The target was a DUF3850 domain-containing protein from Bacillota, or possibly one domain of it.

Target sequence: MISVKGDDFKMAEHTRHKLKIKEDFANAIITGDKNFEIRKNDRGFQRGDLIEFVVVDDKGVAHHHEIDEYIYKINYVMNGYGLKNGYVVFGIEDVFK

Starting minibinder sequence: GPFSEKAVREVHKDILAEVFEVPPGDEKKKKKLRKDIEKQLSNLEKIKKYLDSIPPSAYPGYYDLKRSVKRMAKKLEKLKKKLQ

In silico complex, binder last:
Amino acid sequence: MISVKGDDFKMAEHTRHKLKIKEDFANAIITGDKNFEIRKNDRGFQRGDLIEFVVVDDKGVAHHHEIDEYIYKINYVMNGYGLKNGYVVFGIEDVFK
Amino acid sequence: GPFSEKAVREVHKDILAEVFEVPPGDEKKKKKLRKDIEKQLSNLEKIKKYLDSIPPSAYPGYYDLKRSVKRMAKKLEKLKKKLQ
């Protein structure tokens, strides 16, 4: 019914990633206690990329959460400091804070 | 029910992403996005009116949806102003 998505989002060379997350972590992001993710960098997370989350339970089944209303922007990416090779920490912020 | 909550939220996120990425000088895209925002605000108003017409016990997650609709509408009103 409603579609506003354009096929040309790649013009900025940034990606919109849809990531699974546990409810407790999603709650912490919503409250502002958590503003980062630690992930295997198998998708090439870059500063400026967009993130949306889907909350999943222990069986991987998606369910509704308030975070379904939000898009985040990656504002910082780092590795090292004891992280396993191939992993990054990236910071996120609400795209329209 | 009379609407898909999931679909409403997916459209909302699509709008957020597109507004964030619209080029400053692309007046055609701005006009289209403003129109899409107004359509979505209309949909959110229909949901609000539906919820106002039933008791809270008649819809699982009544208060959560009511708050969600308010948050989404507030964000879209701000974005509409940004696209002027």

Every structure described here, and every gain, loss or lack of change, was estimated by computation rather than measured.

The first design carried F20A in helix 1 of the binder, where Phe20 rested against the target's Leu50, Lys73, Val95 and Phe96. Predicted binding was much weaker than for the starting sequence, and the variant could not be placed reliably on the target. Replacing the ring with a methyl group probably left this largely nonpolar patch uncovered.

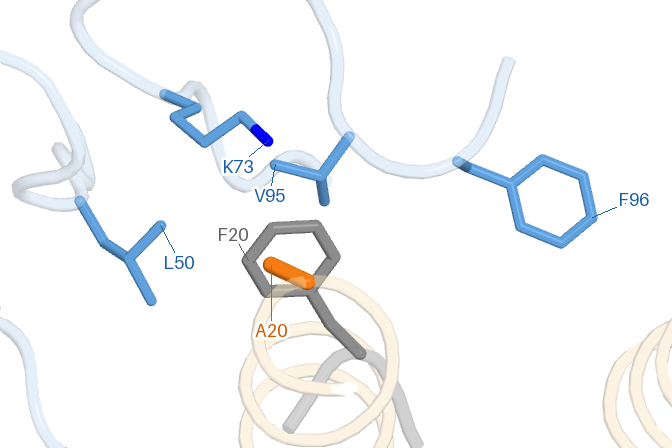
F20A beside the target's Leu50, Lys73, Val95 and Phe96, with the old side chain in gray, the new one in orange and target residues in blue. Dashes in these pictures mark polar contacts in a single prediction; the text counts only contacts that most of the models share.

D64S altered the binder's Asp64, a helix 3 residue that made no consistent contact with the target. The design came out far behind in the prediction and had no well-defined binding mode. The contacts did not explain this loss.

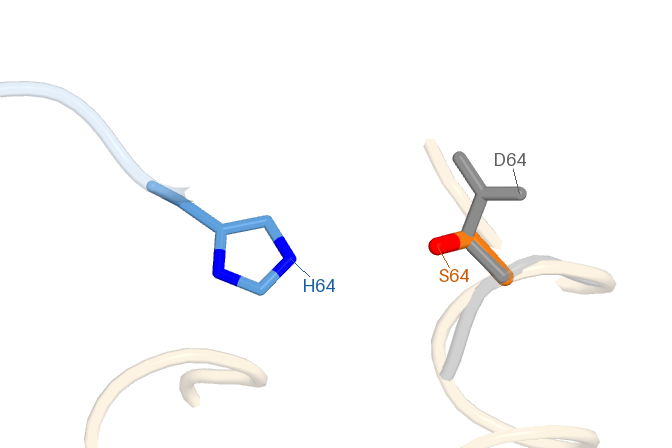
D64S and the target's His64, with the variant overlaid on the earlier design's pose.

In helix 1, the binder's Asp14 formed a salt bridge with the target's Arg16. The substitution D14E kept the charge and lengthened the side chain by one methylene group. Predicted affinity was higher, and this became the best design so far. Glu14 retained the bridge, although the binder's Arg9 no longer lay against the target's His64. The longer side chain may have reached the arginine more comfortably, and glutamate also tends to suit a helix better than aspartate.

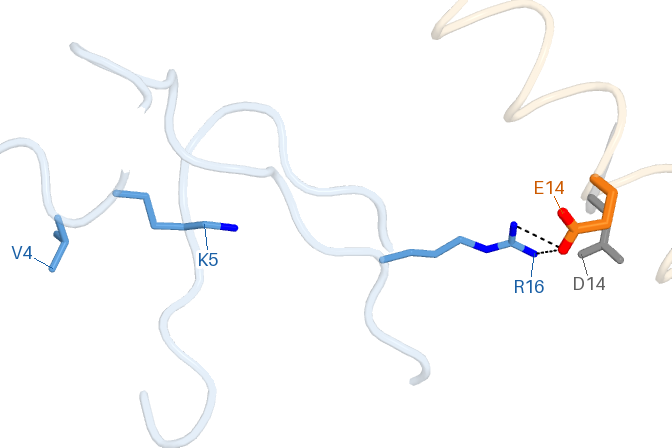
D14E with the target's Val4, Lys5 and Arg16.

With Glu14 in place, E21R reversed the charge of a helix 1 residue that only grazed the target's Leu50. Predicted binding weakened sharply, no dependable complex emerged, and Glu21 was kept. So slight a contact could hardly account for the result, though a new positive charge near the target's Arg16 may have been unfavorable.

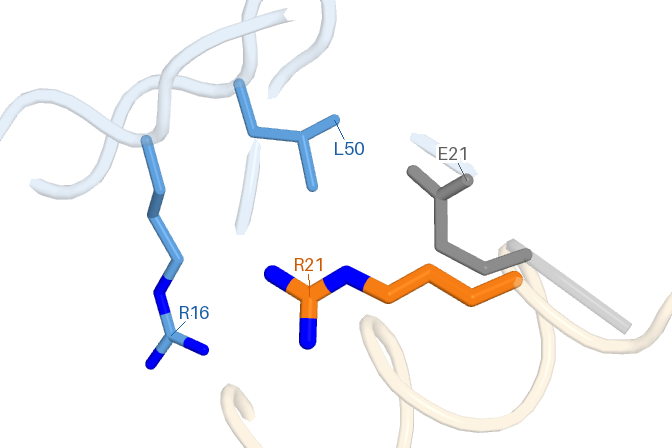
E21R near the target's Arg16 and Leu50, with the variant overlaid on the earlier design's pose.

The next design added A17V. Ala17, in helix 1 of the binder, made only glancing contact with the target's Arg16, Leu50 and Ile71. The design came out ahead in the prediction, and the best design so far now carried both D14E and A17V. Val17 sat snugly against those same residues, suggesting that its branched, nonpolar side chain filled space that alanine had left empty. The gain came even though the binder's Lys13 lost contact with the target's Glu69, and the binder's Lys75 lost its salt bridge to the target's Asp94.

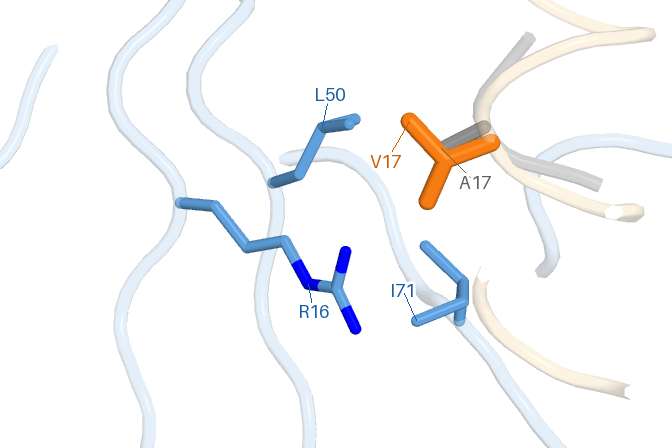
A17V with the target's Arg16, Leu50 and Ile71.

F20A was then tried on this new background, in which the binder's Phe20 still covered the target's Leu50, Lys73, Val95 and Phe96. Predicted affinity was again much lower, and the model found no convincing placement. The improved packing at position 17 apparently could not stand in for the ring a helical turn away.

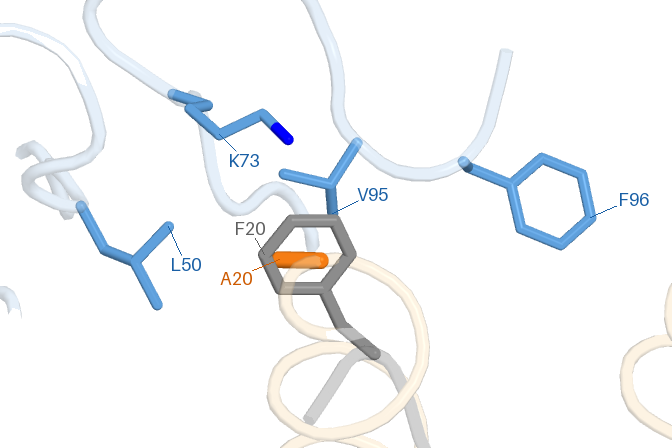
F20A with the target's Leu50, Lys73, Val95 and Phe96.

H12Y put a larger aromatic side chain in place of His12, which leaned from helix 1 onto the target's Glu69. This design fell far behind the best design so far in the prediction. Tyr12 merely brushed the target's Glu69 and Phe96. The binder's Leu16, Lys75 and Lys78 gained contacts with the target's Val95, Glu69 and Phe96, respectively, but its Lys13 left the target's Asp68 and its Val17 left the target's Arg16 and Ile71. Tyrosine seemed unable to reproduce the fit of histidine, and the resulting shift may have undone the packing around Val17.

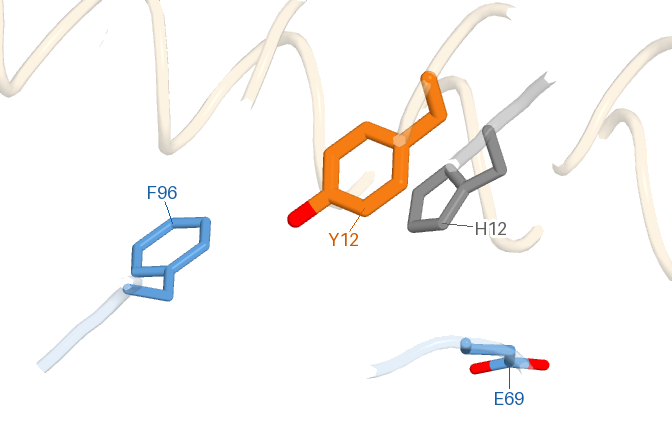
H12Y with the target's Glu69 and Phe96.

F20L exchanged the binder's ring over the target's Leu50, Lys73, Val95 and Phe96 for a smaller aliphatic side chain. Predicted binding was weaker, though the drop was less severe than with alanine. Leu20 held on to Leu50 and Val95 but no longer reached Lys73 or Phe96, while the binder's Lys13 regained contact with the target's Glu69. The order of phenylalanine, leucine and alanine suggested that this position was rewarded for how much of the patch it covered.

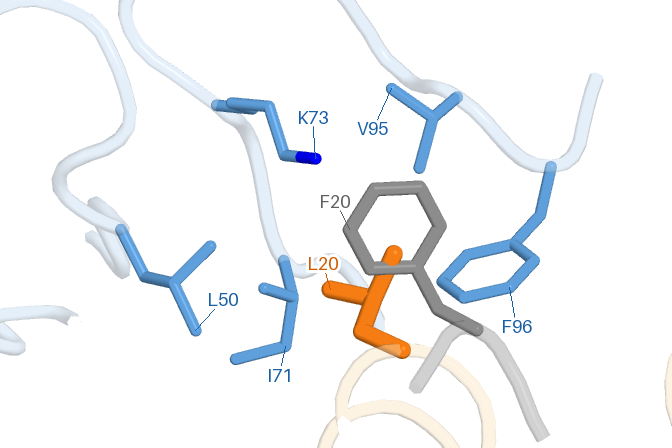
F20L with the target's Leu50, Ile71, Lys73, Val95 and Phe96.

In H12A, the binder's imidazole ring against the target's Glu69 was trimmed to a methyl group. Predicted affinity was far lower, and the position of the binder became uncertain. Since a smaller residue had now fared as poorly as a larger one, the shape or polarity of histidine seemed to matter more than size alone.

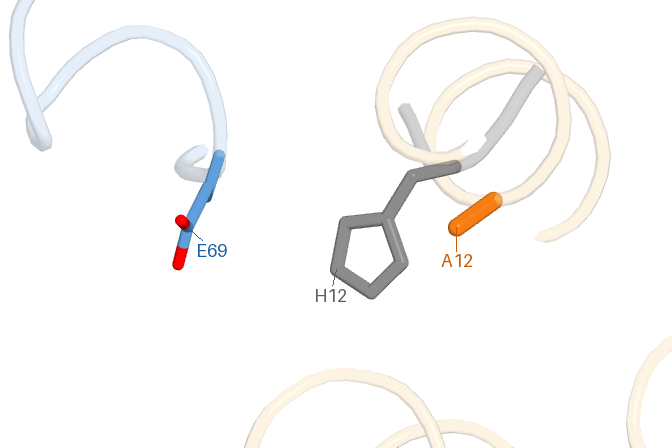
H12A with the target's Glu69.

The binder's Lys13, in helix 1, formed a salt bridge with the target's Glu52 and lay along its Asp68 and Ile71. With K13R, predicted binding was essentially unchanged, and lysine was retained. Arg13 preserved these interactions, fitted more closely against Glu52 and made a hydrogen bond to the backbone of Asp68. Elsewhere, the binder's Arg9 hydrogen-bonded to the target's His64, its Leu16 met the target's Tyr70, and its Glu10 was no longer close to the like-charged Glu52. These additions brought no net benefit, perhaps because either long, basic side chain already supplied the interaction that counted.

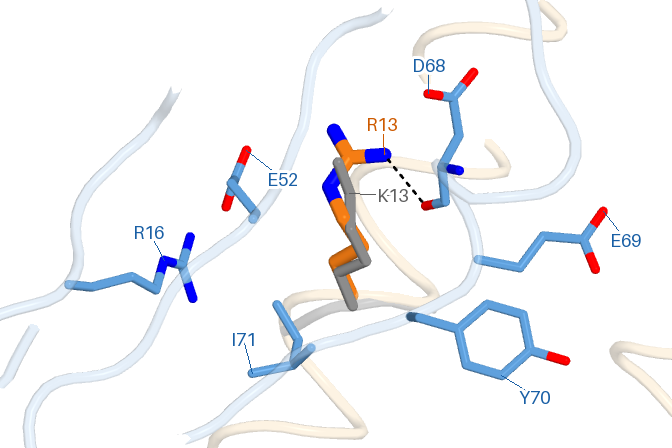
K13R with the target's Arg16, Glu52, Asp68, Glu69, Tyr70 and Ile71.

V19M placed a longer, flexible side chain at the binder's Val19, which sat in helix 1 against the target's Phe96. The design came out behind in the prediction. Met19 touched the target's Val95 as well as Phe96, and the binder's Arg9, Lys13 and Lys75 gained interactions with the target's His64, Glu69 and Asp94, respectively. However, the binder's Leu16 and Phe20 both lost contact with Phe96. Methionine may have won its own contacts at the expense of its neighbors' packing around that ring.

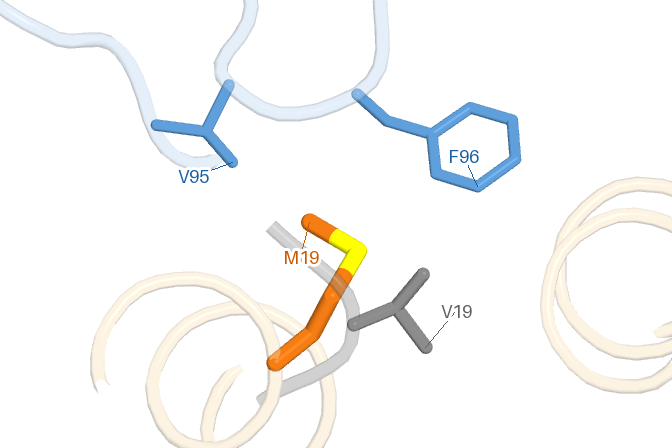
V19M with the target's Val95 and Phe96.

The binder's Glu10, in helix 1, lay close to the target's Glu52, a pairing of like charges that E10K replaced with opposite ones. Predicted binding was much weaker. The binder adopted a different pose, in which Lys10 lay against the target's Glu69 and formed no bridge with Glu52. The added positive charge may have favored another arrangement on this acidic surface, so an apparent repulsion in one pose was a poor guide to the effect of reversing it.

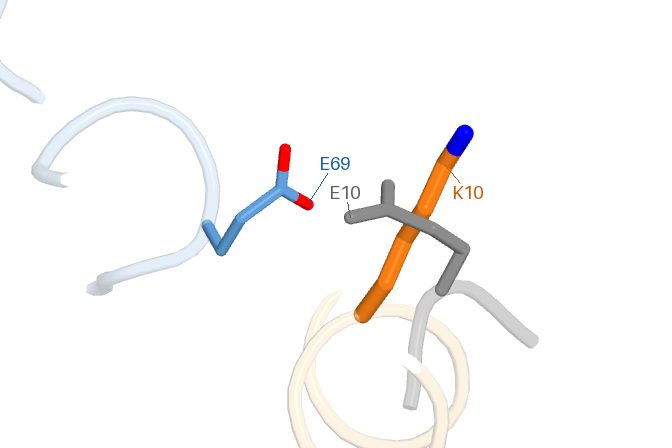
E10K with the target's Glu69, the old binder being overlaid on the new pose.

E14N substituted a shorter, neutral amide for the binder's Glu14, the salt-bridge partner of the target's Arg16. Predicted affinity dropped steeply, and no trustworthy complex was obtained. Asparagine is close in size to the original aspartate, which had supported the bridge, so the missing negative charge was the likeliest cause.

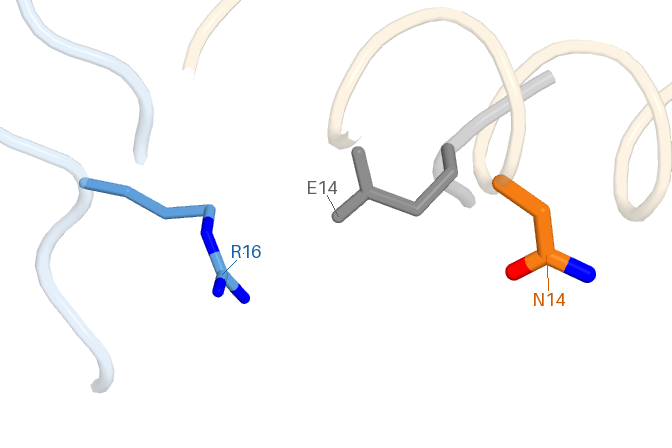
E14N with the target's Arg16.

H12L offered a nonpolar side chain of similar bulk in place of the binder's His12, next to the target's Glu69. The design came out well behind in the prediction, with a large loss. Leu12 had no lasting contact with the target, and the binder's Lys75 moved off the target's Phe96 to hydrogen-bond with the backbone of Glu69. Together with the tyrosine and alanine results, this suggested that a compact polar ring was particularly suited to lying beside that glutamate.

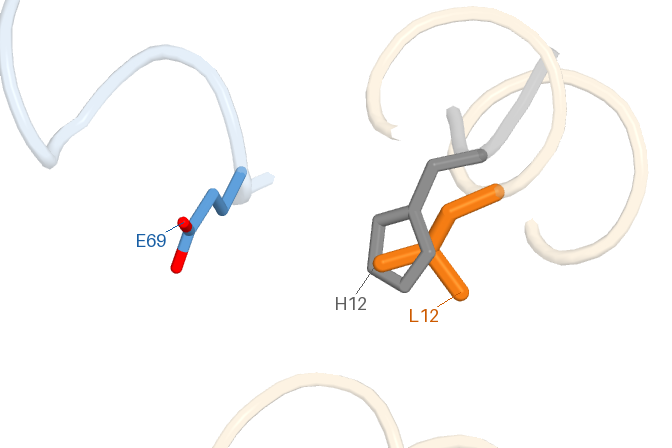
H12L with the target's Glu69.

R9E reversed the charge of Arg9, a helix 1 residue of the binder that only skimmed the target's His64, Asp68 and Glu69. Predicted binding was far weaker, and the binder had no clear placement. Although the direct contacts of arginine were light, it faced an acidic stretch of the target, which would probably repel a glutamate.

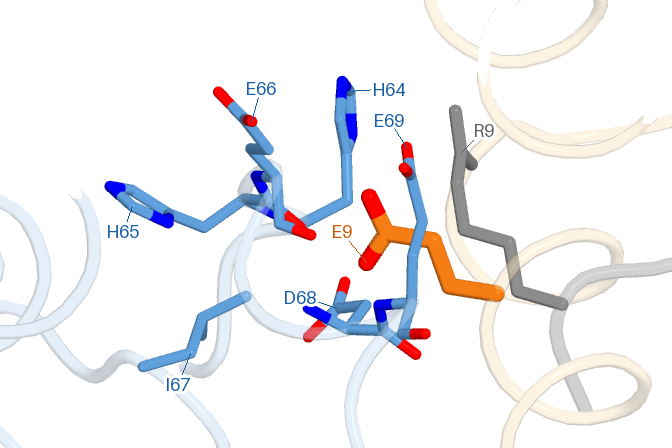
R9E beside the target's His64 through Glu69, with the variant overlaid on the earlier design's pose.

In helix 3, the binder's Arg71 lay against the target's Glu66 and formed salt bridges with both Glu66 and Glu69. R71K kept the positive charge on a different end group. Predicted affinity was much lower. Lys71 maintained the bridge to Glu66 and hydrogen-bonded to the target's Tyr70, but the bridge to Glu69 was gone, although the binder's Lys13 now touched that residue. The broad guanidinium group of arginine could probably span the two carboxylates in a way that lysine's single amino group could not. The same pair of amino acids had been interchangeable at position 13.

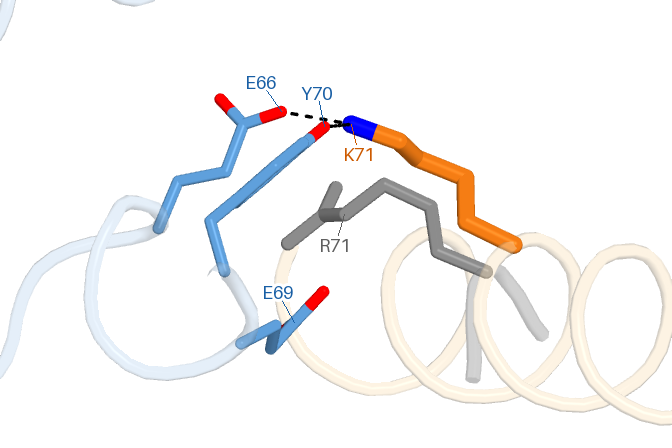
R71K with the target's Glu66, Glu69 and Tyr70.

V19E introduced a negative charge where the binder's Val19 met the target's Phe96. The design ended up far behind in the prediction, without a credible bound arrangement. A carboxylate would be costly to shield from water against an aromatic ring, and a poor replacement for the nonpolar contact of valine.

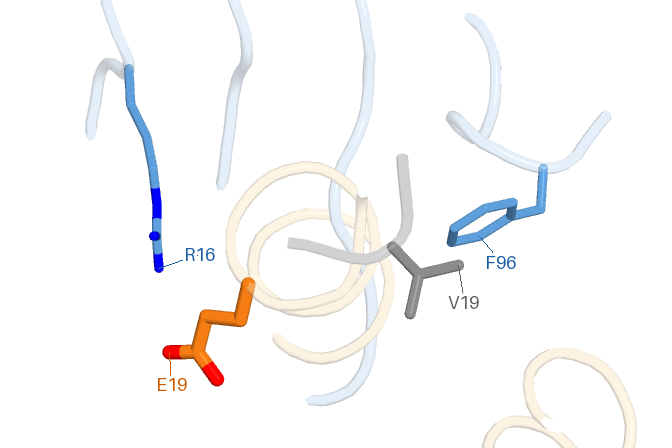
V19E with the target's Arg16 and Phe96, the variant being overlaid on the earlier design's pose.

V19Y instead set an aromatic ring at the binder's contact between Val19 and the target's Phe96. Predicted binding was much weaker. Tyr19 still touched Phe96, and the binder's Lys75 recovered its salt bridge to the target's Asp94, but the binder's Phe20 lost contact with Phe96. As with methionine, a larger side chain appeared to interfere with the packing of its neighbor.

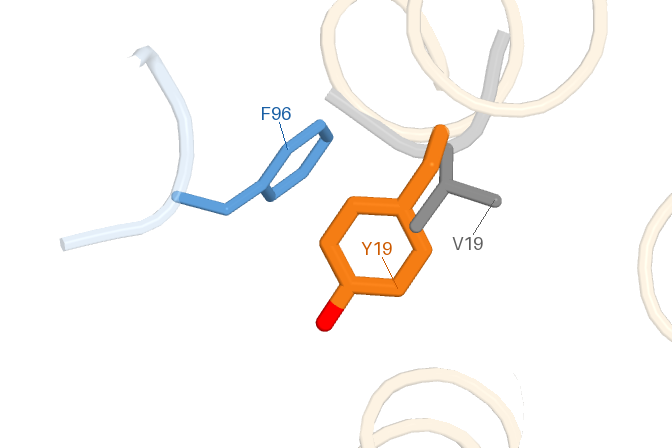
V19Y with the target's Phe96.

V19F replaced the same binder valine, against the target's Phe96, with a ring lacking the hydroxyl of tyrosine. Predicted affinity was far lower, and the model settled on no reliable pose. The hydroxyl was therefore unlikely to have been the main problem with tyrosine. All the replacements at this position were consistent with a preference for a compact, nonpolar side chain.

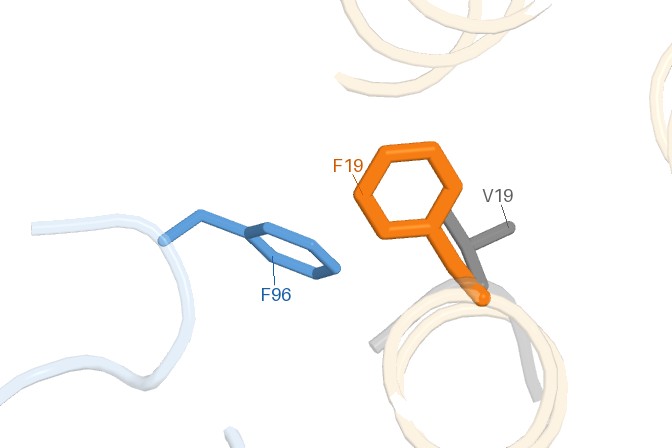
V19F with the target's Phe96, the variant being overlaid on the earlier design's pose.

The best design overall carried D14E and A17V. Its predicted binding was much stronger than that of the starting design, and its interface was modelled with confidence.

Final sequence: GPFSEKAVREVHKEILVEVFEVPPGDEKKKKKLRKDIEKQLSNLEKIKKYLDSIPPSAYPGYYDLKRSVKRMAKKLEKLKKKLQ

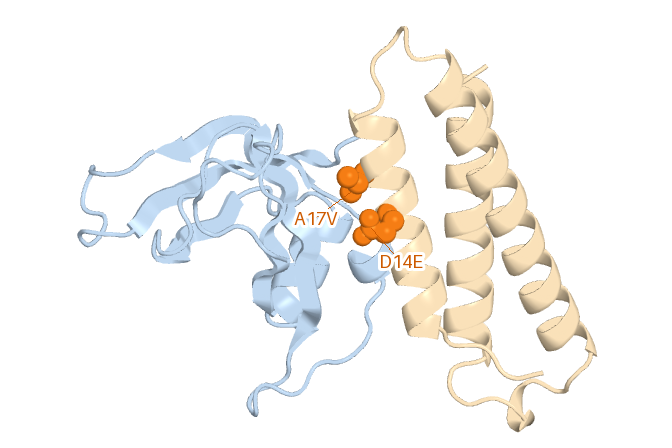
The whole final complex, with the target in pale blue, the binder in pale orange and the substituted side chains, Glu14 and Val17, as orange spheres.

Taken together, the predictions favored a binder that covered the target's nonpolar patch with closely fitted side chains from helix 1. This meant phenylalanine at binder position 20, across the target's Leu50, Lys73, Val95 and Phe96; valine at 17, against its Arg16, Leu50 and Ile71; and a compact valine at 19, beside its Phe96. The binder's Leu16, Lys75 and Leu79 also surrounded Phe96, although they were never varied.

Around this patch, the predictions favored an acid at binder position 14 for the target's Arg16, preferably glutamate, and either lysine or arginine at 13 for the target's Glu52. The acidic target helix bearing Glu66 and Glu69 was best met by arginine at binder position 71 and histidine at 12, with the untested Ser68 and Met72 of the binder also contacting Glu69.

The changes to avoid, on these predictions, were shrinking the binder's Phe20, making position 19 larger or charged, neutralizing position 14, and replacing His12 or Arg71 even with seemingly similar residues. Charge reversals at the binder's Arg9, Glu10 and Glu21 were also strongly disfavored, as was serine in place of its Asp64, so a residue with little direct contact could not be assumed free to change.